Designing a Minibinder for Stage V Sporulation Protein T

The target is Stage V sporulation protein T from Eisenbergiella, or possibly one domain of it.

Target sequence: MGIIRYFDKLGRIVIPKEIRDALHMKNESPVEISVNGQSIILEKHYKLKDLRSLCSTFLKAYIETCSGVCIICSTEQVLAVRGVSLSTDIFLSPHVSTYISRLEVYLYDEQNPLSLTGHDKYLIEALYPIGTFDSPLGAVILLHYGKASQSQLACVKLLASMLTELTQSN

Starting binder sequence: GISIKTKYAKLTLYFDDAKNKFYFTFTNGSGTYVYSEYEASDDEDDEDEEEELEEFIEQFIKAAKKFMKIFDKYLDKKEKQ

Backbone model:
């Protein structure tokens, strides 16, 4: 069902809250605007989305050299995963998204376990954010299958650092 | 310290005697630095602290070299665009 809105004198238009909520778009969220025929297309902007193939290649290198299962995600969705039957593009739990938006590291805490999606069995061993305080982009996540070694944590942290550099070097 | 250098990146490992910790840094040559650390155990009952440290270094370096190849390859492609 369409909603009628008018451009103002400065060419501005307000996207209704109901539409923003349905698409998981928050105030001040980055949006890509494109034209398709007679239509204006608004899409969420995820810098890491363009790097999905690269992320998968990093994860392949991870499983060849390190133990455990790593996931790379955007601020809201899983982008790349190997070694488990988890689908890409599923939504993260709000708690995980909050860690990412604040650039906060999470390390497994038995008294405060963090679920990847809130709807599956996967708990997080370590979460290292990707991005900067001005531009949180996502995270590298090690799934919890027991206490991670210091080498696993170092590798996950290095991946997050490399992805941060690759997204900021433009 | 140990230093690994590629076309676009440098990884350095060094030991800080005062803190009994290893650090590694990663930079893309632009002056951007990322720091992490390995904490050596103070537990004297640990069977072989030196072997655990050597295993950490070996495993981390093996992974880091693969990651750096991927990092460089991506940047090579991007410079050609």
């Amino acid at each position: 069902m369409g909603i009628i809105r008018y451009f103002d004198k400065l060419g501005r238009i307000v996207i209704p809250k109901e539409i923003r909520d349905a698409l998981h778009m928050k105030n001040e969220s980055p949006v890509e605007i494109s034209v398709n025929g007679q239509s204006i297309i608004l899409e969420k902007h995820y810098k890491l989305k363009d790097l999905r193939s690269l992320c998968s290649t990093f994860l392949k290198a991870y499983i060849e050299t390190c133990s455990g299962v790593c996931i790379i995600c955007s601020t809201e969705q899983v982008l790349a995963v190997r070694g488990v039957s988890l689908s890409t593009d599923i939504f993260l739990s709000p708690h995980v998204s909050t860690y990412i938006s604040r650039l906060e590291v999470y390390l497994y805490d038995e008294q405060n376990p963090l679920s990847l999606t809130g709807h599956d069995k996967y708990l997080i061993e370590a979460l290292y954010p990707i991005g900067t305080f001005d531009s949180p982009l996502g995270a590298v996540i090690l799934l919890h299958y027991g206490k991670a070694s210091q080498s696993q944590l170092a590798c996950v942290k290095l991946l997050a650092s490399m992805l941060t550099e690759l997204t900021q070097s433009n | 310290g140990i230093s690994i250098k590629t076309k676009y990146a440098k990884l350095t490992l060094y030991f800080d005697d005062a803190k009994n910790k290893f650090y590694f840094t990663f930079t893309n040559g632009s002056g951007t630095y990322v720091y992490s650390e390995y904490e050596a155990s103070d537990d004297e009952d640990d069977e072989d602290e030196e072997e655990e440290l050597e295993e950490f270094i070996e495993q981390f370096i093996k992974a880091a070299k693969k990651f750096m190849k991927i990092f460089d390859k991506y940047l090579d492609k991007k410079e050609k665009q």

Every structure and outcome here is a computed prediction, not an experimental result.

Problem: In the starting binder, our working design, helix residue Phe71 rests against the target's Met162, Glu165 and Leu166. Determine whether the Phe71Trp variant retains, exceeds, or falls short of its predicted binding.

Solution: It retains it, and the working design stands. Tryptophan meets the same residues, so its larger ring seems to add nothing.

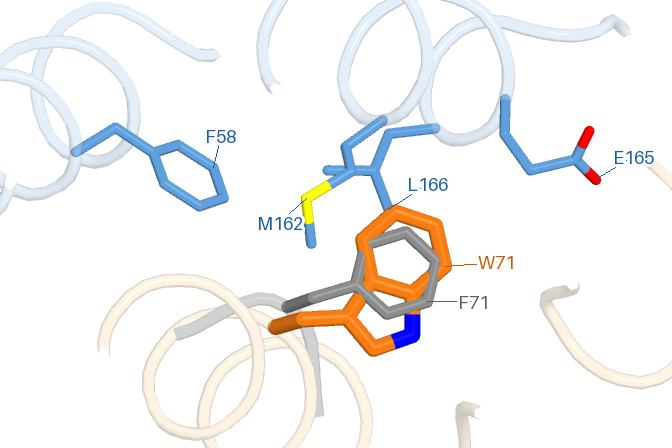
Phe71Trp beside the target's Phe58, Met162, Glu165 and Leu166, with the old side chain gray, the new one orange and target residues blue. Throughout, dashed lines are the polar contacts of just the one model drawn; the discussion ignores those that don't recur across predictions.

Problem: The binder's Tyr33 sits in a loop with no lasting hold on the target. Does Tyr33Arg weaken or strengthen the modelled association?

Solution: It does neither, and we keep tyrosine. Arginine also finds no consistent partner, which probably leaves its charge with little to do.

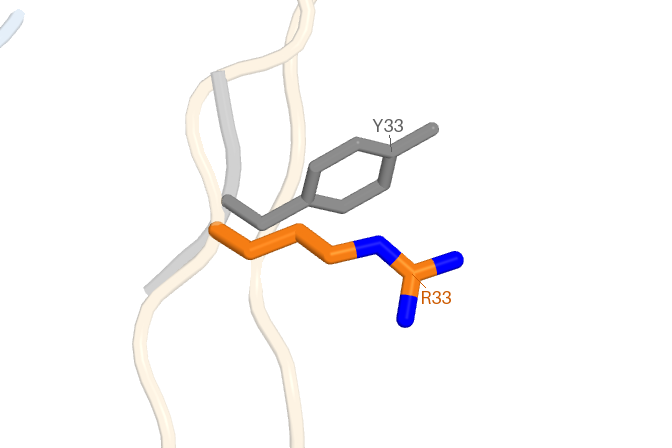
Tyr33Arg, with no target residue near enough to draw.

Problem: Tyr38, on the binder's fourth strand, leans on the target's Gln150. With Tyr38His, would you expect a stronger or weaker binder?

Solution: Neither; the prediction is comparable, and Tyr38 stays. Histidine lies against the target's Leu153 and Ala154 instead, apparently an even trade.

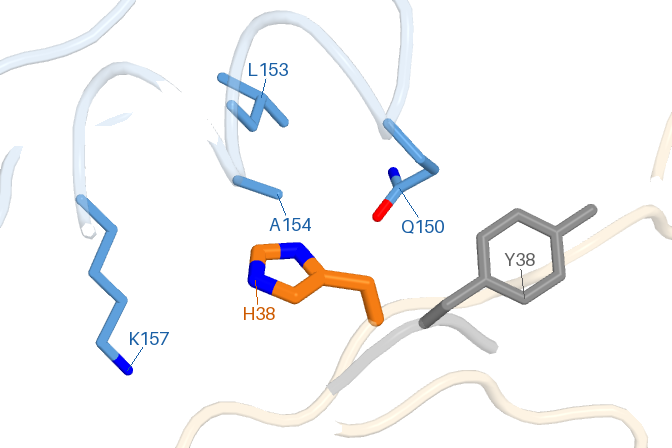
Tyr38His with the target's Gln150, Leu153, Ala154 and Lys157.

Problem: Met68, in the binder's helix, touches the target's Met162. After Met68Ile, is the binder predicted to bind more or less avidly?

Solution: Apparently neither, so we keep methionine. Isoleucine preserves the contact, suggesting that either hydrophobic side chain serves. Elsewhere, the binder's Phe26 gains the target's Glu165, while its Phe60 loses Cys155.

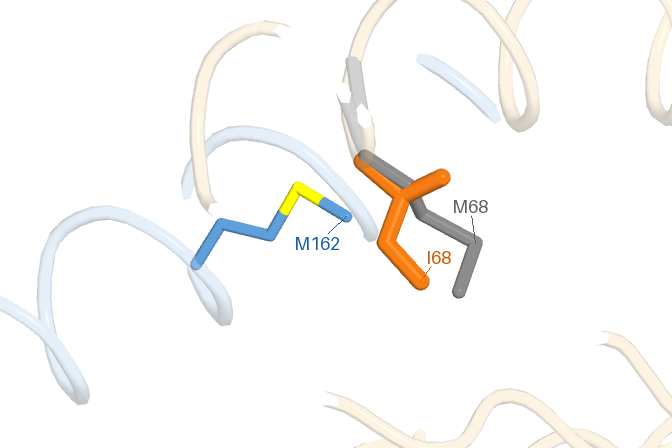
Met68Ile next to the target's Met162.

Problem: The binder's helix residue Gln59 hydrogen-bonds to the target's Ser151. Determine whether Gln59Asp retains, exceeds, or falls short of the working design's computed binding.

Solution: It retains it, and is not adopted. The shorter aspartate only grazes Ser151, so that hydrogen bond seems dispensable.

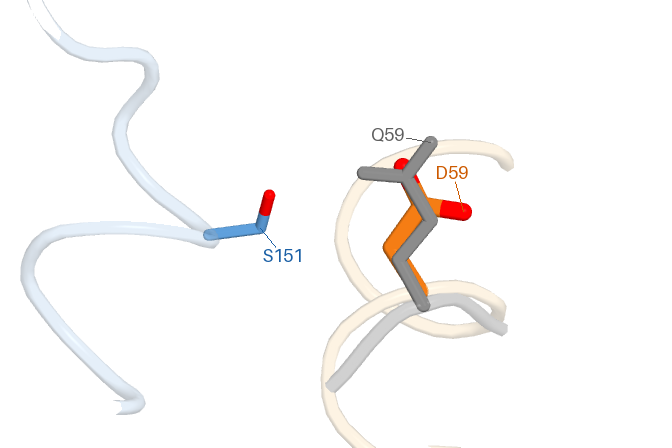
Gln59Asp near the target's Ser151.

Problem: Asp42 lies in a binder loop, without consistent target contact. Does Asp42Leu weaken or strengthen the predicted association?

Solution: It strengthens it, and this variant becomes the working design. Leucine has no regular partner either, but the binder's strands settle differently. Its Leu11 now meets the target's Leu158, Tyr35 meets Glu165, and Ser36 hydrogen-bonds to Ser161. Meanwhile, its Asn28 and Thr32 let go of Glu165, and Val34 leaves Ser161. The benefit is presumably indirect, and the contacts do not reveal how the mutation causes it.

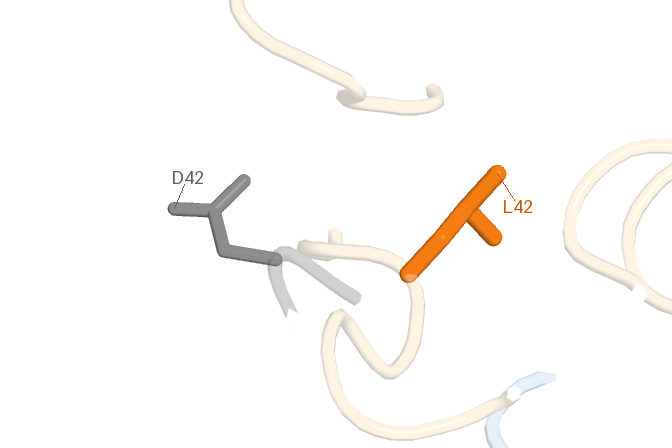
Asp42Leu, with the previous binder overlaid on the new pose and no target residue close enough to show.

Problem: Ala64, in the binder's helix, just brushes the target's Leu158. Would you expect Ala64Tyr to make a stronger or weaker binder?

Solution: Much weaker, by prediction, and we discard it. Tyrosine reaches the target's Leu158 and Met162, and the binder's Asn28 regains its hydrogen bond to Glu165. However, the binder's Leu11 and Phe24 both lose Leu158, and Phe24 loses Ala154 too. The large ring probably wedges the strands away from the target helix.

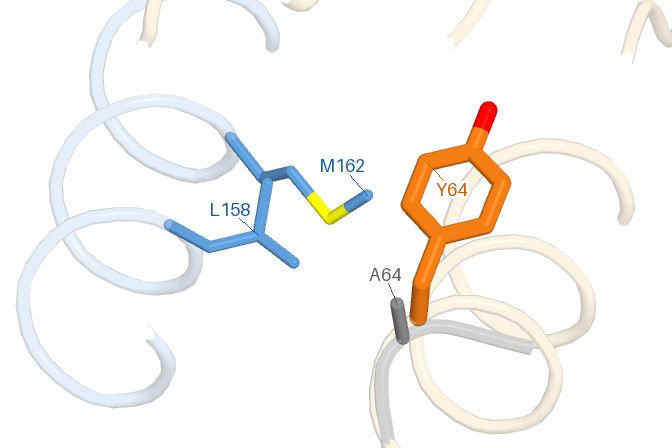
Ala64Tyr with the target's Leu158 and Met162.

Problem: The binder's helix residue Lys62 lies against the target's Thr65. After Lys62Arg, does the modelled binder bind more or less avidly?

Solution: Binding looks unchanged, so lysine stays. Arginine only skims Thr65. The binder's Leu42 gains the target's Gln150 and its Lys78 hydrogen-bonds to the Ser169 backbone, while its Leu11 loses Leu158 and Phe56 loses Ala154. These shifts may simply cancel.

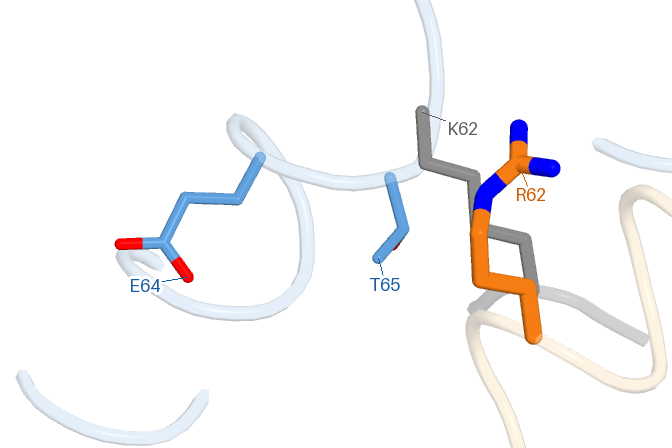
Lys62Arg near the target's Glu64 and Thr65.

Problem: Phe26, on the binder's third strand, covers the target's Leu158 and Met162. Determine whether Phe26Arg retains, exceeds, or falls short of the working design's predicted binding.

Solution: It falls short, and Phe26 remains. Arginine forms a salt bridge with the target's Glu165 but abandons both hydrophobic partners. The binder's Tyr35 picks up Leu158 and Ser161, yet its Leu11 loses Leu158, Phe24 loses Ala154, and Ser36 loses its hydrogen bond. An ion pair seems poor compensation for a ring that shields nonpolar surface from water.

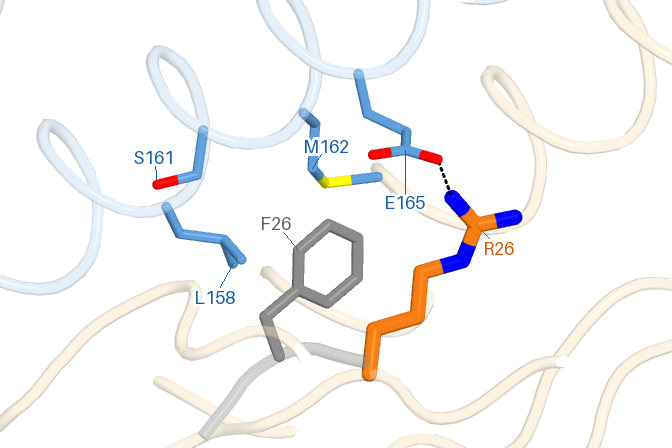
Phe26Arg among the target's Leu158, Ser161, Met162 and Glu165.

Problem: The working design now carries Leu42, and its loop residue Tyr33 still has no regular target partner. Does Tyr33Arg weaken or strengthen the computed association in this setting?

Solution: It strengthens it, and Arg33 joins Leu42 in the working design. Arginine comes just within reach of the target's Glu165, and the binder's Phe26 adds Ser161. Attraction between opposite charges may help, though no salt bridge appears. Since this mutation was neutral earlier, its value may depend on the arrangement that came with Leu42.

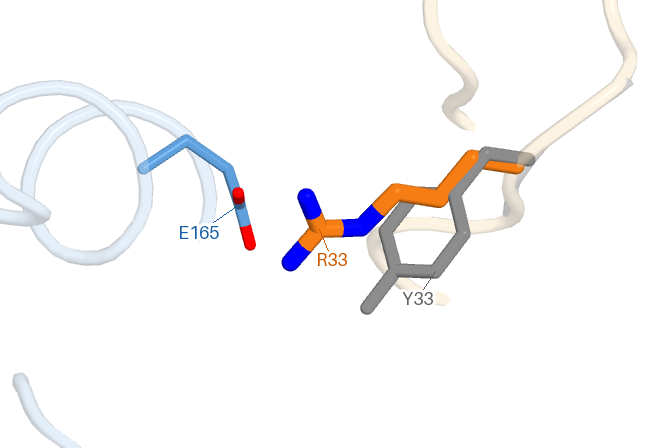
Tyr33Arg near the target's Glu165.

Problem: Ala40, on the binder's fourth strand, makes glancing contact with the target's Gln150. Would you expect a stronger or weaker binder from Ala40Gly?

Solution: Neither; predicted binding is comparable, and we keep alanine. Glycine touches Gln150 just as lightly, so the methyl group probably contributes little.

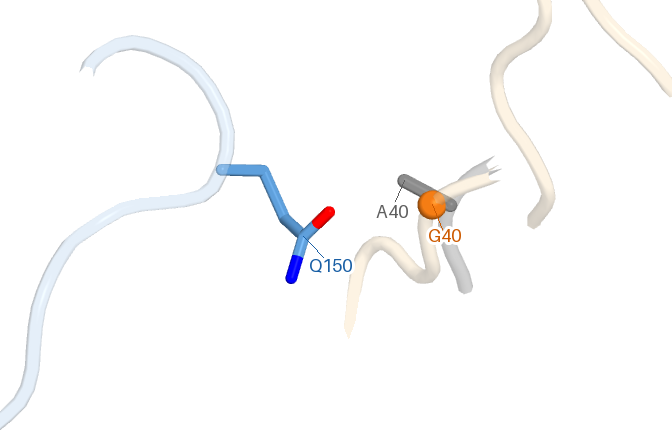
Ala40Gly beside the target's Gln150.

Problem: With Leu42 and Arg33 in place, the binder's Phe71 still rests on the target's Met162, Glu165 and Leu166. After Phe71Trp, is binding predicted to be more or less avid?

Solution: Less avid, it seems, so phenylalanine stays. Tryptophan keeps those partners, but the binder's Leu11 loses the target's Leu158, Phe26 loses Ser161, and Met68 loses Met162. Perhaps the present arrangement has less room for the bigger ring than the starting one, which tolerated it.

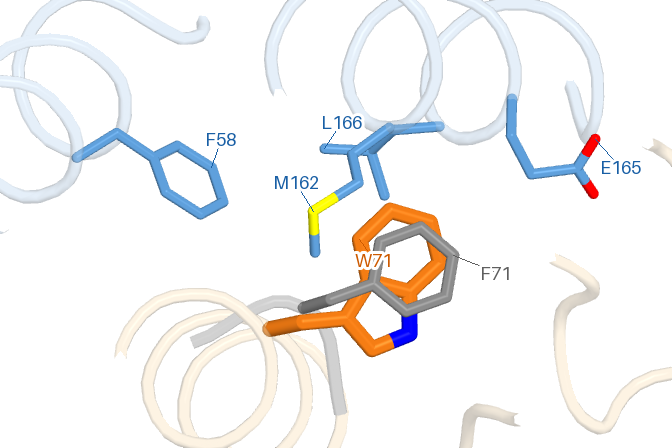
Phe71Trp in the design carrying Leu42 and Arg33, with the target's Phe58, Met162, Glu165 and Leu166.

Problem: Leu11, on the binder's second strand, nestles against the target's Leu158. Determine whether Leu11Glu retains, exceeds, or falls short of the working design's modelled binding.

Solution: It falls far short and is dropped. Glutamate leaves Leu158 and merely brushes the target's Met162. The binder's Phe26 slips from Leu158 and Ser161 to Glu165, and Ser36 loses its hydrogen bond. New contacts from its Asn28 to Glu165 and Tyr35 to Leu158 do not make up the difference. A carboxylate is costly to withdraw from water, which likely makes it a poor fit for this oily patch.

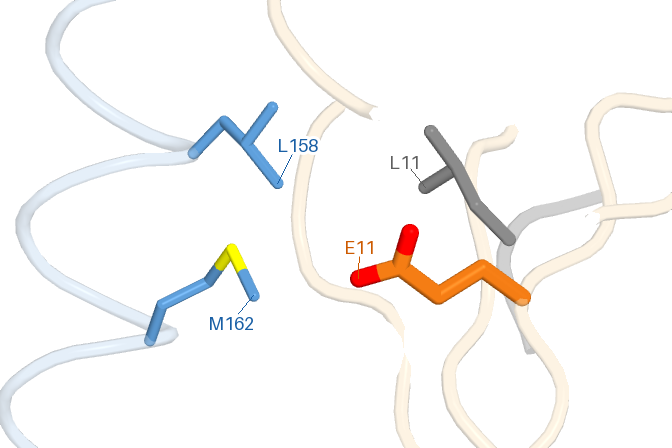
Leu11Glu with the target's Leu158 and Met162.

Problem: Ala63, in the binder's helix, sits against the target's Thr65. Does Ala63Lys weaken or strengthen the predicted association?

Solution: It weakens it, and we keep alanine. Lysine extends across the target's Tyr62, Thr65, Cys66 and Cys155, while the binder's Phe67 loses Leu158. A long, charged side chain probably crowds this largely nonpolar spot.

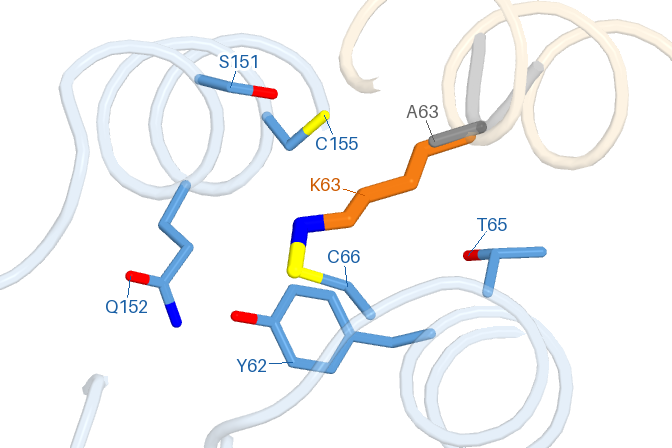
Ala63Lys among the target's Tyr62, Thr65, Cys66, Ser151, Gln152 and Cys155.

Problem: Take the binder's Ala63 again, resting on the target's Thr65. Would you expect Ala63Thr to give a stronger or weaker binder?

Solution: Neither; the prediction is much as before, and alanine remains. Threonine hydrogen-bonds to Thr65 and touches the target's Cys155. It seems compact enough to fit, though the added bond brings no evident gain.

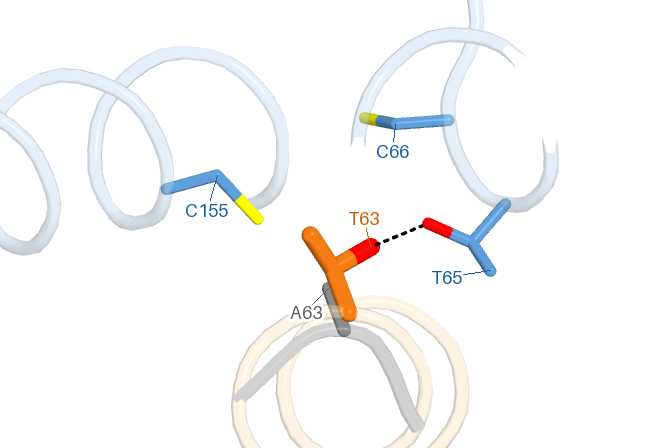
Ala63Thr with the target's Thr65, Cys66 and Cys155.

Problem: Now replace the same alanine beside the target's Thr65 with an aromatic residue. After Ala63Phe, does the modelled binder bind more or less avidly?

Solution: Less avidly, it seems, and the variant is set aside. The ring reaches the target's Thr65, Cys66, Ala154, Cys155 and Leu158, but the binder's Phe60 loses Leu158. Taken with lysine and threonine, this points to a size limit: each bulky side chain, charged or not, costs a neighboring phenylalanine its contact with Leu158.

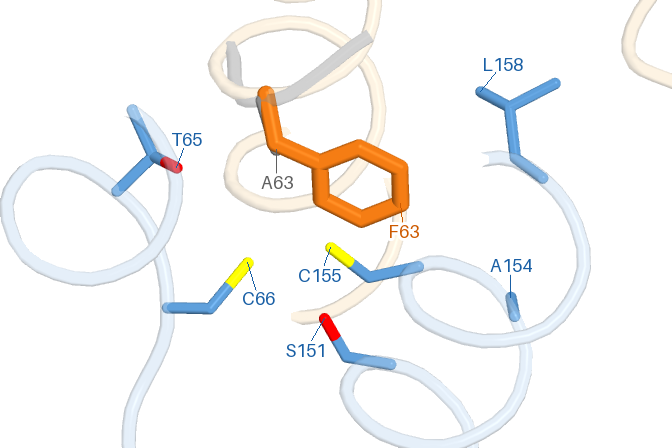
Ala63Phe among the target's Thr65, Cys66, Ser151, Ala154, Cys155 and Leu158.

Problem: Tyr35, on the binder's fourth strand, lies along the target's Glu165. Determine whether Tyr35His retains, exceeds, or falls short of the working design's computed binding.

Solution: It falls short, so tyrosine stays. Histidine keeps no dependable target contact, and the binder's Phe26 loses Ser161. The smaller ring probably cannot span the gap to Glu165.

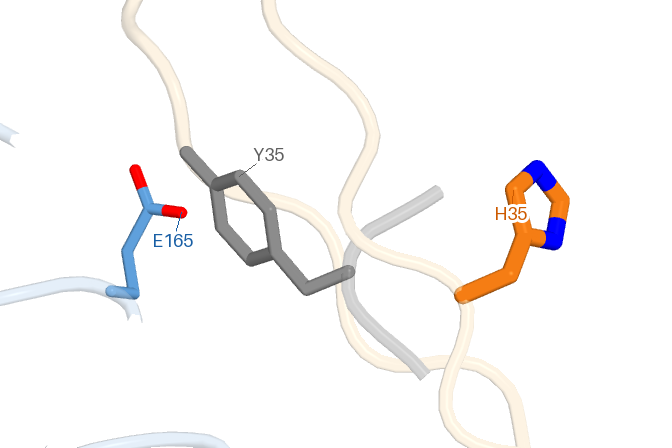
Tyr35His near the target's Glu165.

The best design overall is therefore Tyr33Arg + Asp42Leu, predicted to bind better than the starting binder, with a confidently modelled interface.

Final binder sequence: GISIKTKYAKLTLYFDDAKNKFYFTFTNGSGTRVYSEYEASLDEDDEDEEEELEEFIEQFIKAAKKFMKIFDKYLDKKEKQ

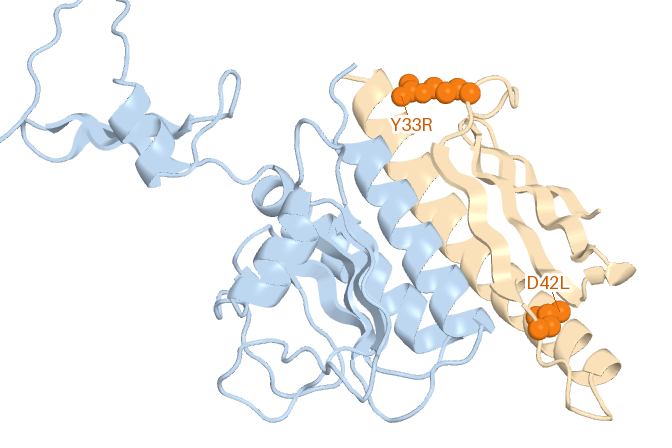
The final complex, with the target pale blue, the binder pale orange and the mutated side chains as orange spheres.

What does this target want? The predictions favor hydrophobic cover for its helical surface around Leu158 and Met162. The binder's strands supply Leu11, Phe24 and Phe26, and its helix supplies Phe60, Phe67 and a medium-sized nonpolar residue at 68. Phe67 also reaches the target's Phe58, Ala61 and Tyr62, while the binder's Ile70, Phe71, Tyr74 and Leu75 extend the cover toward Leu51, Leu54 and Leu166. Several of these positions were never mutated, so their importance is inferred from contacts alone.

Around that core, the models favor tyrosine at binder position 35 and, with leucine at 42, arginine at 33 near the target's Glu165. The binder's Ser36 and Tyr38 hydrogen-bond to Ser161 and Gln150, and its Lys66 pairs with Glu64. Binder positions 38, 40, 59 and 62 tolerate the substitutions tried.

The predictions argue against charge at binder positions 11 and 26, tryptophan at 71 in the final design, and bulk at 63 and 64. They favor alanine or threonine at 63 and alanine at 64, apparently because small side chains there leave room for their neighbors to reach the target's Leu158.